A threonine in one of the target's strands lay at the center of this site, with leucines on one side and a serine and an arginine on the other. The target was an AroM family protein from Sutterella wadsworthensis, possibly a single domain of it, and the binder was a 124-residue nanobody. All structures, and all verdicts on whether binding rose, fell or held, came from computation rather than measurement.

Target sequence: MKKFATLTIGQAPRPDLAPVFNAIAPAGTEVVHAGCLDGLTKAEVDKQFAPVESEGLLTSRMLDGTAVVLGKSAVRKALQEKIHQLEKAGCSPIVLLCTGEFEGLTTEKVRLIEPDRLLPPVFAALLNPLQVGVMVPLIEQAQSELNKWRGSCKDGRLIES

Starting nanobody: QVQLVESGGGLVQAGDSLTLSCAASGRIFSLLAIGWFRQHPGKEREFVASILWDGNKTYYADSVKGRFTISRDDVKNMVYLQMNSLKPEDTAVYYCAALVEPDELNSPTGYDYWGQGTQVTVSS

Folding the sequences together gives this model.
Amino acid sequence: MKKFATLTIGQAPRPDLAPVFNAIAPAGTEVVHAGCLDGLTKAEVDKQFAPVESEGLLTSRMLDGTAVVLGKSAVRKALQEKIHQLEKAGCSPIVLLCTGEFEGLTTEKVRLIEPDRLLPPVFAALLNPLQVGVMVPLIEQAQSELNKWRGSCKDGRLIES
Amino acid sequence: QVQLVESGGGLVQAGDSLTLSCAASGRIFSLLAIGWFRQHPGKEREFVASILWDGNKTYYADSVKGRFTISRDDVKNMVYLQMNSLKPEDTAVYYCAALVEPDELNSPTGYDYWGQGTQVTVSS
């Protein structure tokens, strides 16, 4: 059974995006939705992800709607750890959600997809076993067959880093 | 779709106070984090302040901390920036911006929707 993963900086599943990824997954593929804050309480998040100095700040909505603010350095570490965990679990590709500002994230043998803005047909092609470059798209509304059933994503153009 | 309209800009003297307003429409206002950014002549937009959708968390750039206060009114779908003890270096075009999805709170790249801006000029 092939697995592909989505990875959010917050808690999975993202209710706005998970149905889209579940719908476009290739046949015979399990979709794993993971998040950096999975299983954590607000108190644990505030302790473990406290911003340091004047670093970039990230905000996320926990599954119960609670707002949290996260230090970018702590999130980068958690993202890297989750990427390795998902890779070990046999997930390929791993689709990073809202992560275009993180430097130096790596995988060993897994395609890391950082969608910024994609049309659903382009995104579906990336989830099949094509070898394409990693990009950092912003996901916005797009016109597609999925749009009339799920919602829309708009391609923000592939950005090569 | 979110539409944002700033108002309240103008010319004031150093030490004066000014209140900027941001009217939001389109998406449900209670789902938005709102930020204020400013752009000095010839420079890129910089973070000023933000307020999260629950109203309990606010963040400020160091240069305005203690002088500026961001607040929101979920009944009127308004966000306010109270600017006290204004200095000539506060002169800029001020922009209201909305953040819907998890992203950077204190960078322009994290915000999806932007107003047209309102000029604030502080004379010495």

Numbering is sequential along each chain, without an antibody scheme, and every replacement was in the binder. Initially, CDR3 paired with the target's strand through backbone hydrogen bonds, binder D103 to target T59 and binder L105 to target L57. CDR2 covered the target's V69, and CDR1 reached its R61. Each variant was compared with its parent, the best design at that point.

## Variant 1: positions 30, 101 and 103

Following S to R at position 30, E to D at 101 and D to Y at 103, the target was predicted to be bound less well than by the parent. No reliable pose emerged. In the parent, binder S30 had no steady contact, E101 formed a salt bridge with target R14, and D103 paired with the strand. Shortening the acid or enlarging residue 103 might have disturbed CDR3, but the effects could not be separated.

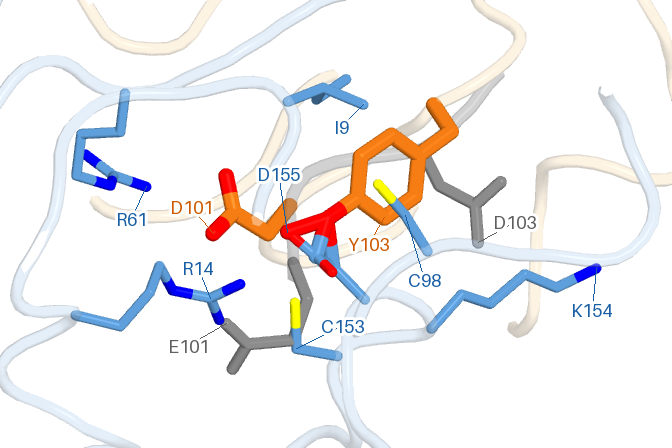
D to Y at 103 and E to D at 101 near target R14, R61 and K154, with old side chains gray, new ones orange and target residues blue. Here and below, any dashes link polar atoms that lie close in one sampled model; the text follows the consensus of the predictions, so the two can differ.

## Variant 2: positions 105 and 106

Against the parent, L to Y at position 105 with N to T at 106 left predicted binding about the same. The tyrosine kept the leucine's backbone bond and its packing on target L57, T59 and V69, and added L58. The threonine still touched L57 but lacked the asparagine's hydrogen bond to that residue's backbone. Gain and loss may have cancelled, and the parent was retained.

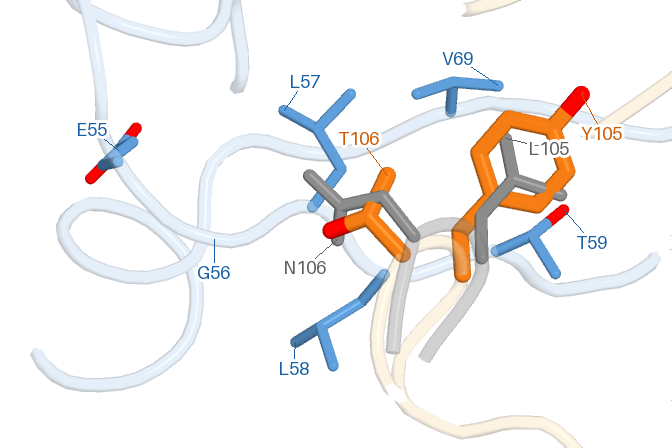
L to Y at 105 and N to T at 106 beside target L57, L58, T59 and V69.

## Variant 3: positions 56 and 103

The computed effect of N to G at position 56 with D to N at 103 was favorable. Neither residue at 56, in CDR2, steadily touched the target. Binder N103 kept the backbone pairing with target T59, while binder P102 lost contact with target R14. Removing a charge or freeing CDR2 might have helped, though the contacts did not explain the gain. Both replacements were carried forward.

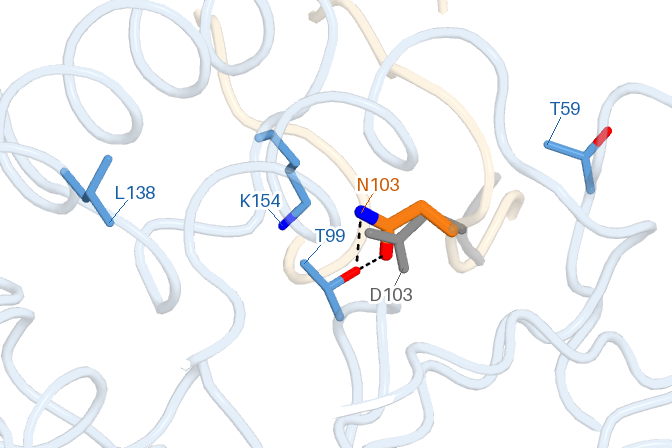
D to N at 103 with target T59, T99, L138 and K154.

## Variant 4: position 32

With L to I at position 32, the modelled interaction was reinforced. The leucine in CDR1 had made no steady contact. In a shifted pose, the isoleucine packed against target T59, R61 and A67, and the backbone of binder S30 gained a hydrogen bond to R61. The two side chains are isomers, so shape probably mattered, with isoleucine's earlier branch fitting this surface better. This variant became the parent.

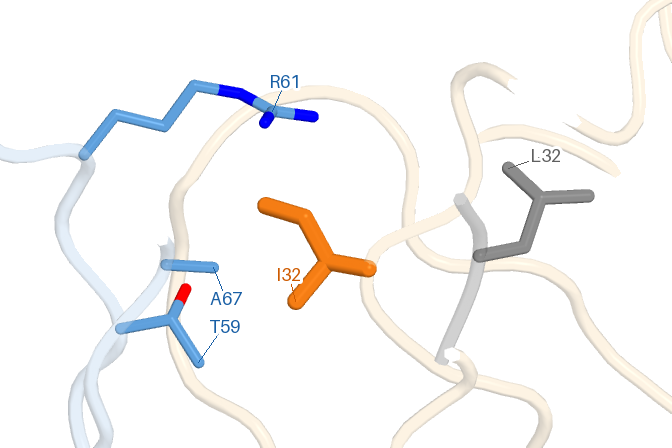
L to I at 32 near target T59, R61 and A67, with the old binder laid onto the new pose.

## Variant 5: position 56

After G to S at position 56, the target was expected to be bound about as well as before. Neither residue made a steady contact, which suggested that glycine's special flexibility was not essential here. The glycine stayed.

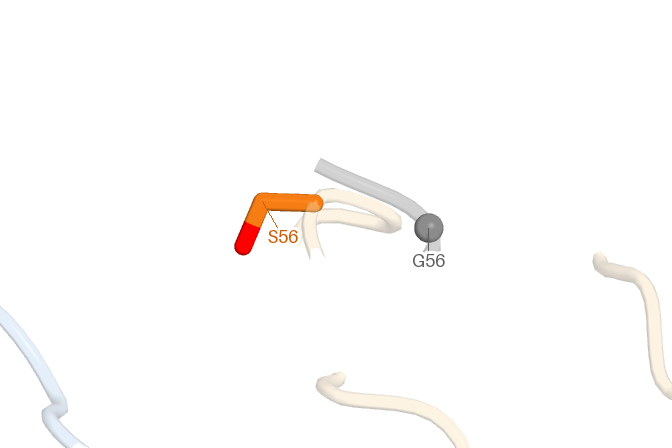
G to S at 56, with no target residue close enough to draw.

## Variant 6: positions 34 and 108

I to V at position 34 with P to A at 108 gave an essentially unchanged binder in the prediction. These CDR1 and CDR3 positions had no steady target contact before or after, consistent with the lack of effect. Neither replacement was kept.

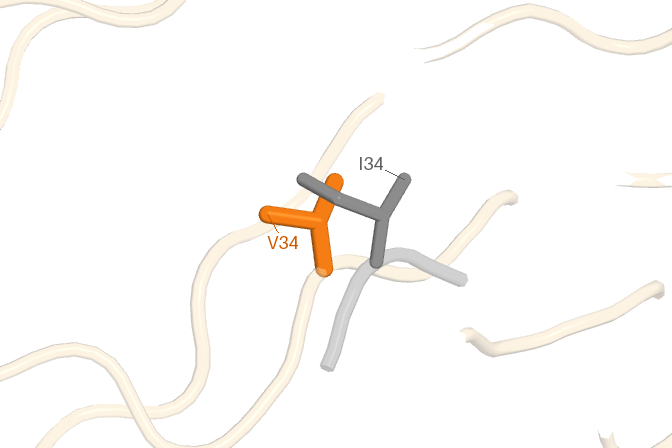
I to V at 34, with no target residue close enough to draw.

## Variant 7: positions 59 and 106

The predicted effect of Y to N at position 59 with N to L at 106 was strongly unfavorable. Binder Y59 had covered target L57 and V69, whereas asparagine only grazed L57. Leucine at 106 still packed on L57 but could not supply the side-chain hydrogen bonds that asparagine had made to the backbone of target E55 and L57. The pose moved, and new CDR1 and CDR2 contacts did not compensate. Either replacement could have been responsible.

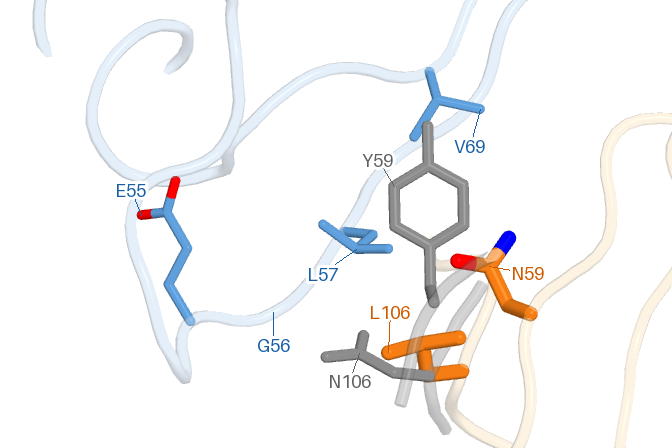
N to L at 106 and Y to N at 59 beside target E55, G56, L57 and V69.

## Variant 8: positions 105 and 106

With L to F at position 105 and N to W at 106, the modelled interaction was severely undermined. The complex could not be placed with confidence. The parent's residues had fitted against target G56, L57, T59 and V69. Since tyrosine had been tolerated at 105, the bulky tryptophan was the likelier cause, though it was not tested alone.

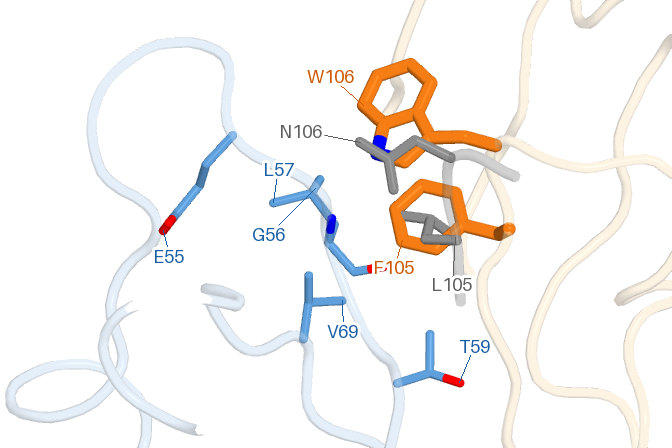
L to F at 105 and N to W at 106 near target E55, G56, L57, T59 and V69.

## Variant 9: position 59

Following Y to D at position 59, predicted binding was far weaker than the parent's. No dependable pose remained. This single replacement exchanged the ring covering target L57 and V69 for a short carboxylate, which probably both removed hydrophobic packing and put a charge against a nonpolar patch.

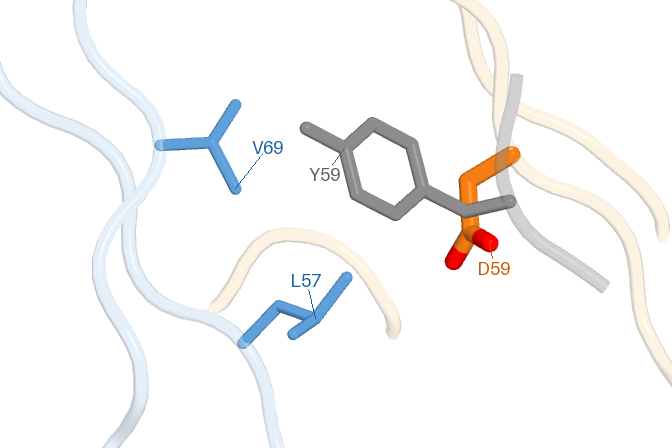
Y to D at 59 beside target L57 and V69.

## Variant 10: positions 102, 105 and 111

P to R at position 102, L to I at 105 and Y to S at 111 were predicted to make a much poorer binder. The proline had rested on target S60 and R61, but the arginine met target L158 in a shifted pose. Isoleucine preserved the contacts at 105, and serine gave up only a faint touch on target K154. Binder S30 and I32 also lost hold of R61. Losing proline's rigidity was a plausible, unisolated cause.

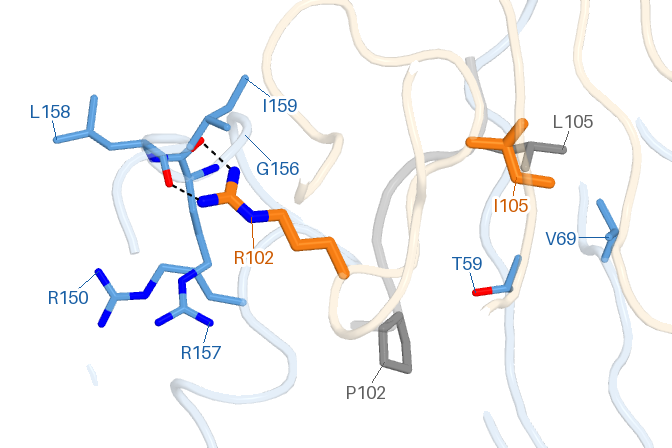
P to R at 102 and L to I at 105 near target T59, V69 and L158, with the old binder laid onto the new pose.

## Variant 11: positions 52, 102 and 105

The computed effect of L to N at position 52, P to V at 102 and L to Y at 105 was sharply negative. The pose became uncertain. Tyrosine at 105 had been accepted earlier, so suspicion fell on the other replacements: one made a leucine that packed on target V69 polar, and the other removed the proline from target S60 and R61.

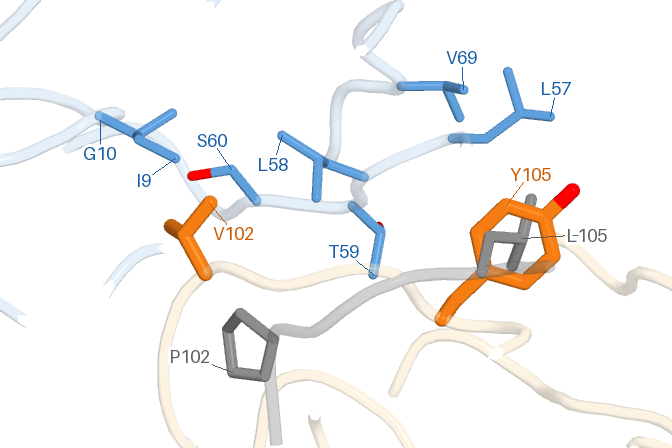
P to V at 102 and L to Y at 105 near target L57, T59, S60 and V69.

## Variant 12: position 32

With I to V at position 32, the predicted interaction was weakened. Valine kept the contact with target T59 but no longer reached R61 or A67. Packing on T59 also passed from binder L99 to P102. Together with the leucine result, this suggested that the position benefited from both isoleucine's branching and its length.

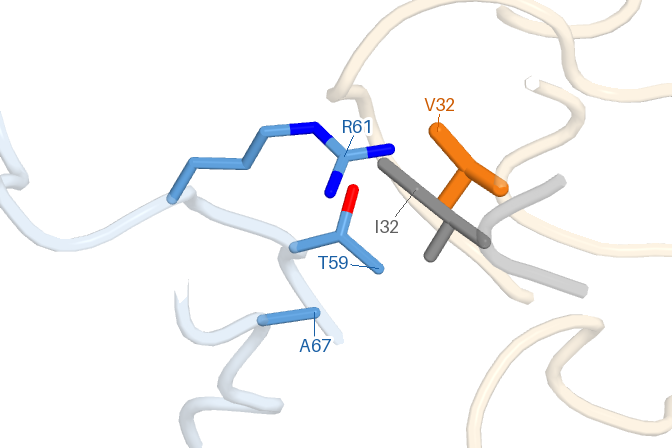
I to V at 32 beside target T59, R61 and A67.

## Variant 13: positions 30, 99 and 109

After S to E at position 30, L to E at 99 and T to H at 109, the target was predicted to be bound better than by the parent. Binder E99 hydrogen-bonded to target T59, where leucine had only packed. Binder E30 kept the backbone bond to target R61, and H109 gave up the threonine's contact with target D155. The new bond and added negative charge near an arginine might have helped, but no replacement could be credited alone. All three were carried forward.

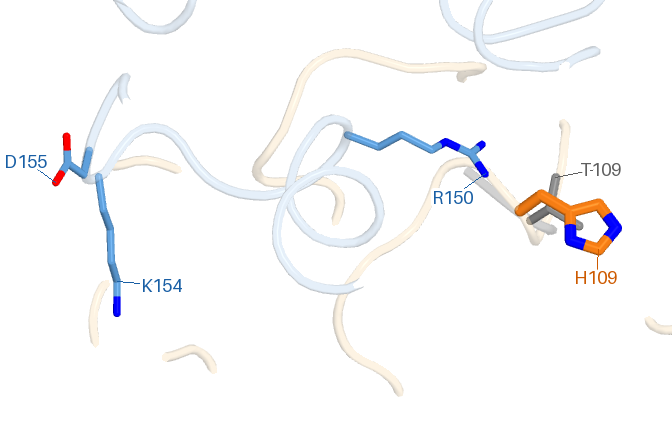
T to H at 109 near target R150, K154 and D155.

## Variant 14: positions 59, 99 and 102

Against the parent, Y to F at position 59, E to T at 99 and P to L at 102 left a far weaker predicted binder. No convincing pose was found. The original residues had respectively covered target L57 and V69, bonded to T59 and rested on S60. Phenylalanine kept the ring, so this result did not establish a need for tyrosine's hydroxyl.

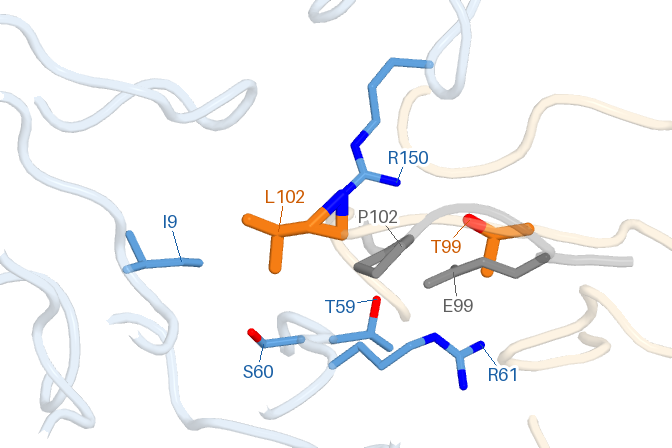
P to L at 102 and E to T at 99 near target T59, S60 and R61.

## Variant 15: positions 31, 32 and 59

The modelled effect of L to F at position 31, I to P at 32 and Y to S at 59 was strongly adverse. Again there was no trustworthy pose. Binder L31 had only brushed target R61, but I32 and Y59 had packed on the strand. Proline might have distorted CDR1, and serine was probably too small to cover target L57 and V69.

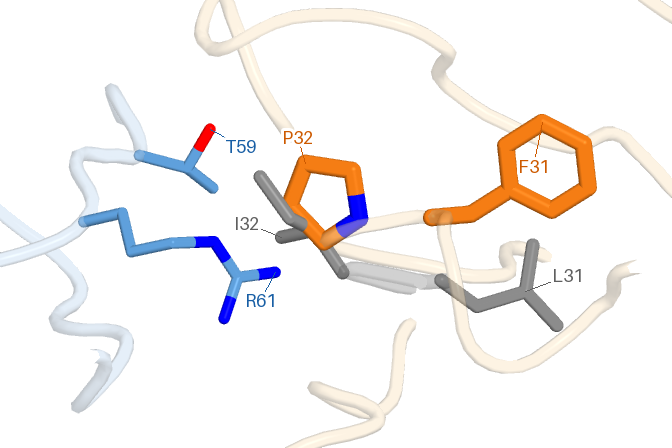
I to P at 32 and L to F at 31 beside target T59 and R61.

## Variant 16: position 105

With L to T at position 105, the computed interaction was greatly weakened. Threonine kept the backbone bond to target L57 and the packing on L57 and T59, but lost V69, and the pose shifted. Leucine, isoleucine and tyrosine had all reached V69, suggesting that backbone pairing needed support from a large, hydrophobic side chain.

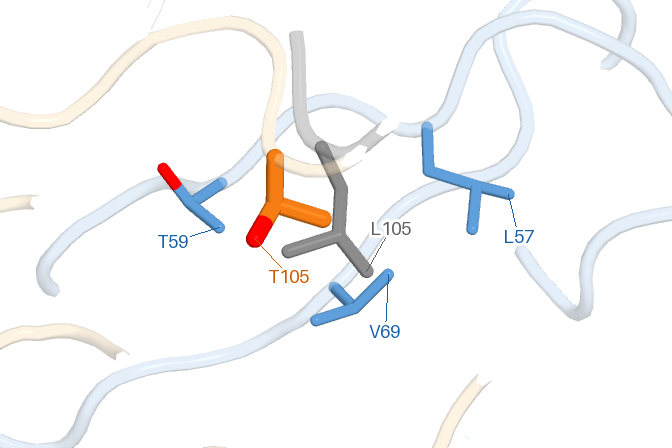
L to T at 105 beside target L57, T59 and V69.

## Variant 17: positions 32, 59 and 103

Following I to T at position 32, Y to A at 59 and N to K at 103, the target was predicted to be bound less well. The threonine traded packing on target R61 for a hydrogen bond, and the alanine lost target V69 and scarcely met L57. The lysine kept the strand pairing and touched target T99. Elsewhere, the salt bridge from binder E104 to target K72 disappeared. Reduced hydrophobic cover was a reasonable explanation, though not an isolated one.

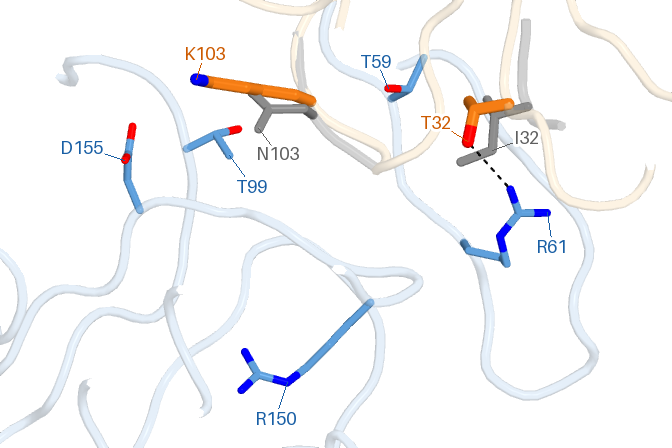
N to K at 103 and I to T at 32 near target T59, R61 and T99.

## The design and the site

Variant 13 was the best overall, with a confidently modelled interface and far better predicted binding than the start. It carried E30, I32, G56, E99, N103 and H109.

Final nanobody: QVQLVESGGGLVQAGDSLTLSCAASGRIFELIAIGWFRQHPGKEREFVASILWDGGKTYYADSVKGRFTISRDDVKNMVYLQMNSLKPEDTAVYYCAAEVEPNELNSPHGYDYWGQGTQVTVSS

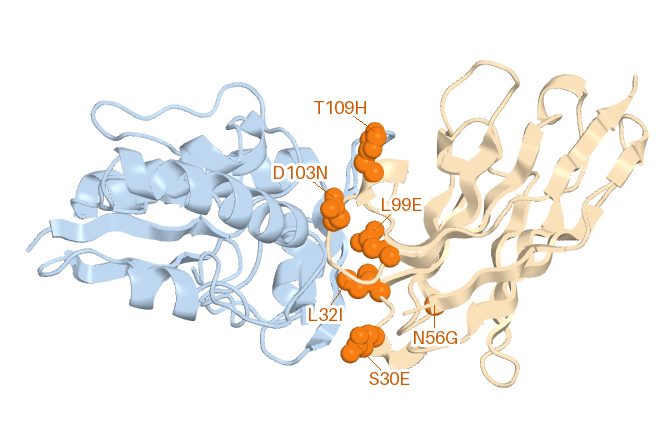
The final complex, with the target pale blue, the binder pale orange and side chains that differ from the start as orange spheres.

The predictions favored a CDR3 paired with the target's strand, binder 103 to target T59 and binder 105 to target L57, with hydrophobic cover over L57 and V69. That cover came from binder L52, Y59 and L105. At the strand's other end, isoleucine at binder 32 outperformed both leucine and valine against target T59 and R61.

Polar partners completed the model: binder E99 with target T59, E104 with target K72, and N106 with the backbone of target E55 and L57. Their individual worth was not established. Binder positions 34, 56 and 108 tolerated modest changes.

The predictions argued most directly against an acid at binder 59, threonine at 105 and a shorter side chain at 32. Every variant that replaced binder P102 or put a large hydrophobic residue at 106 also fared much worse, although always alongside other replacements.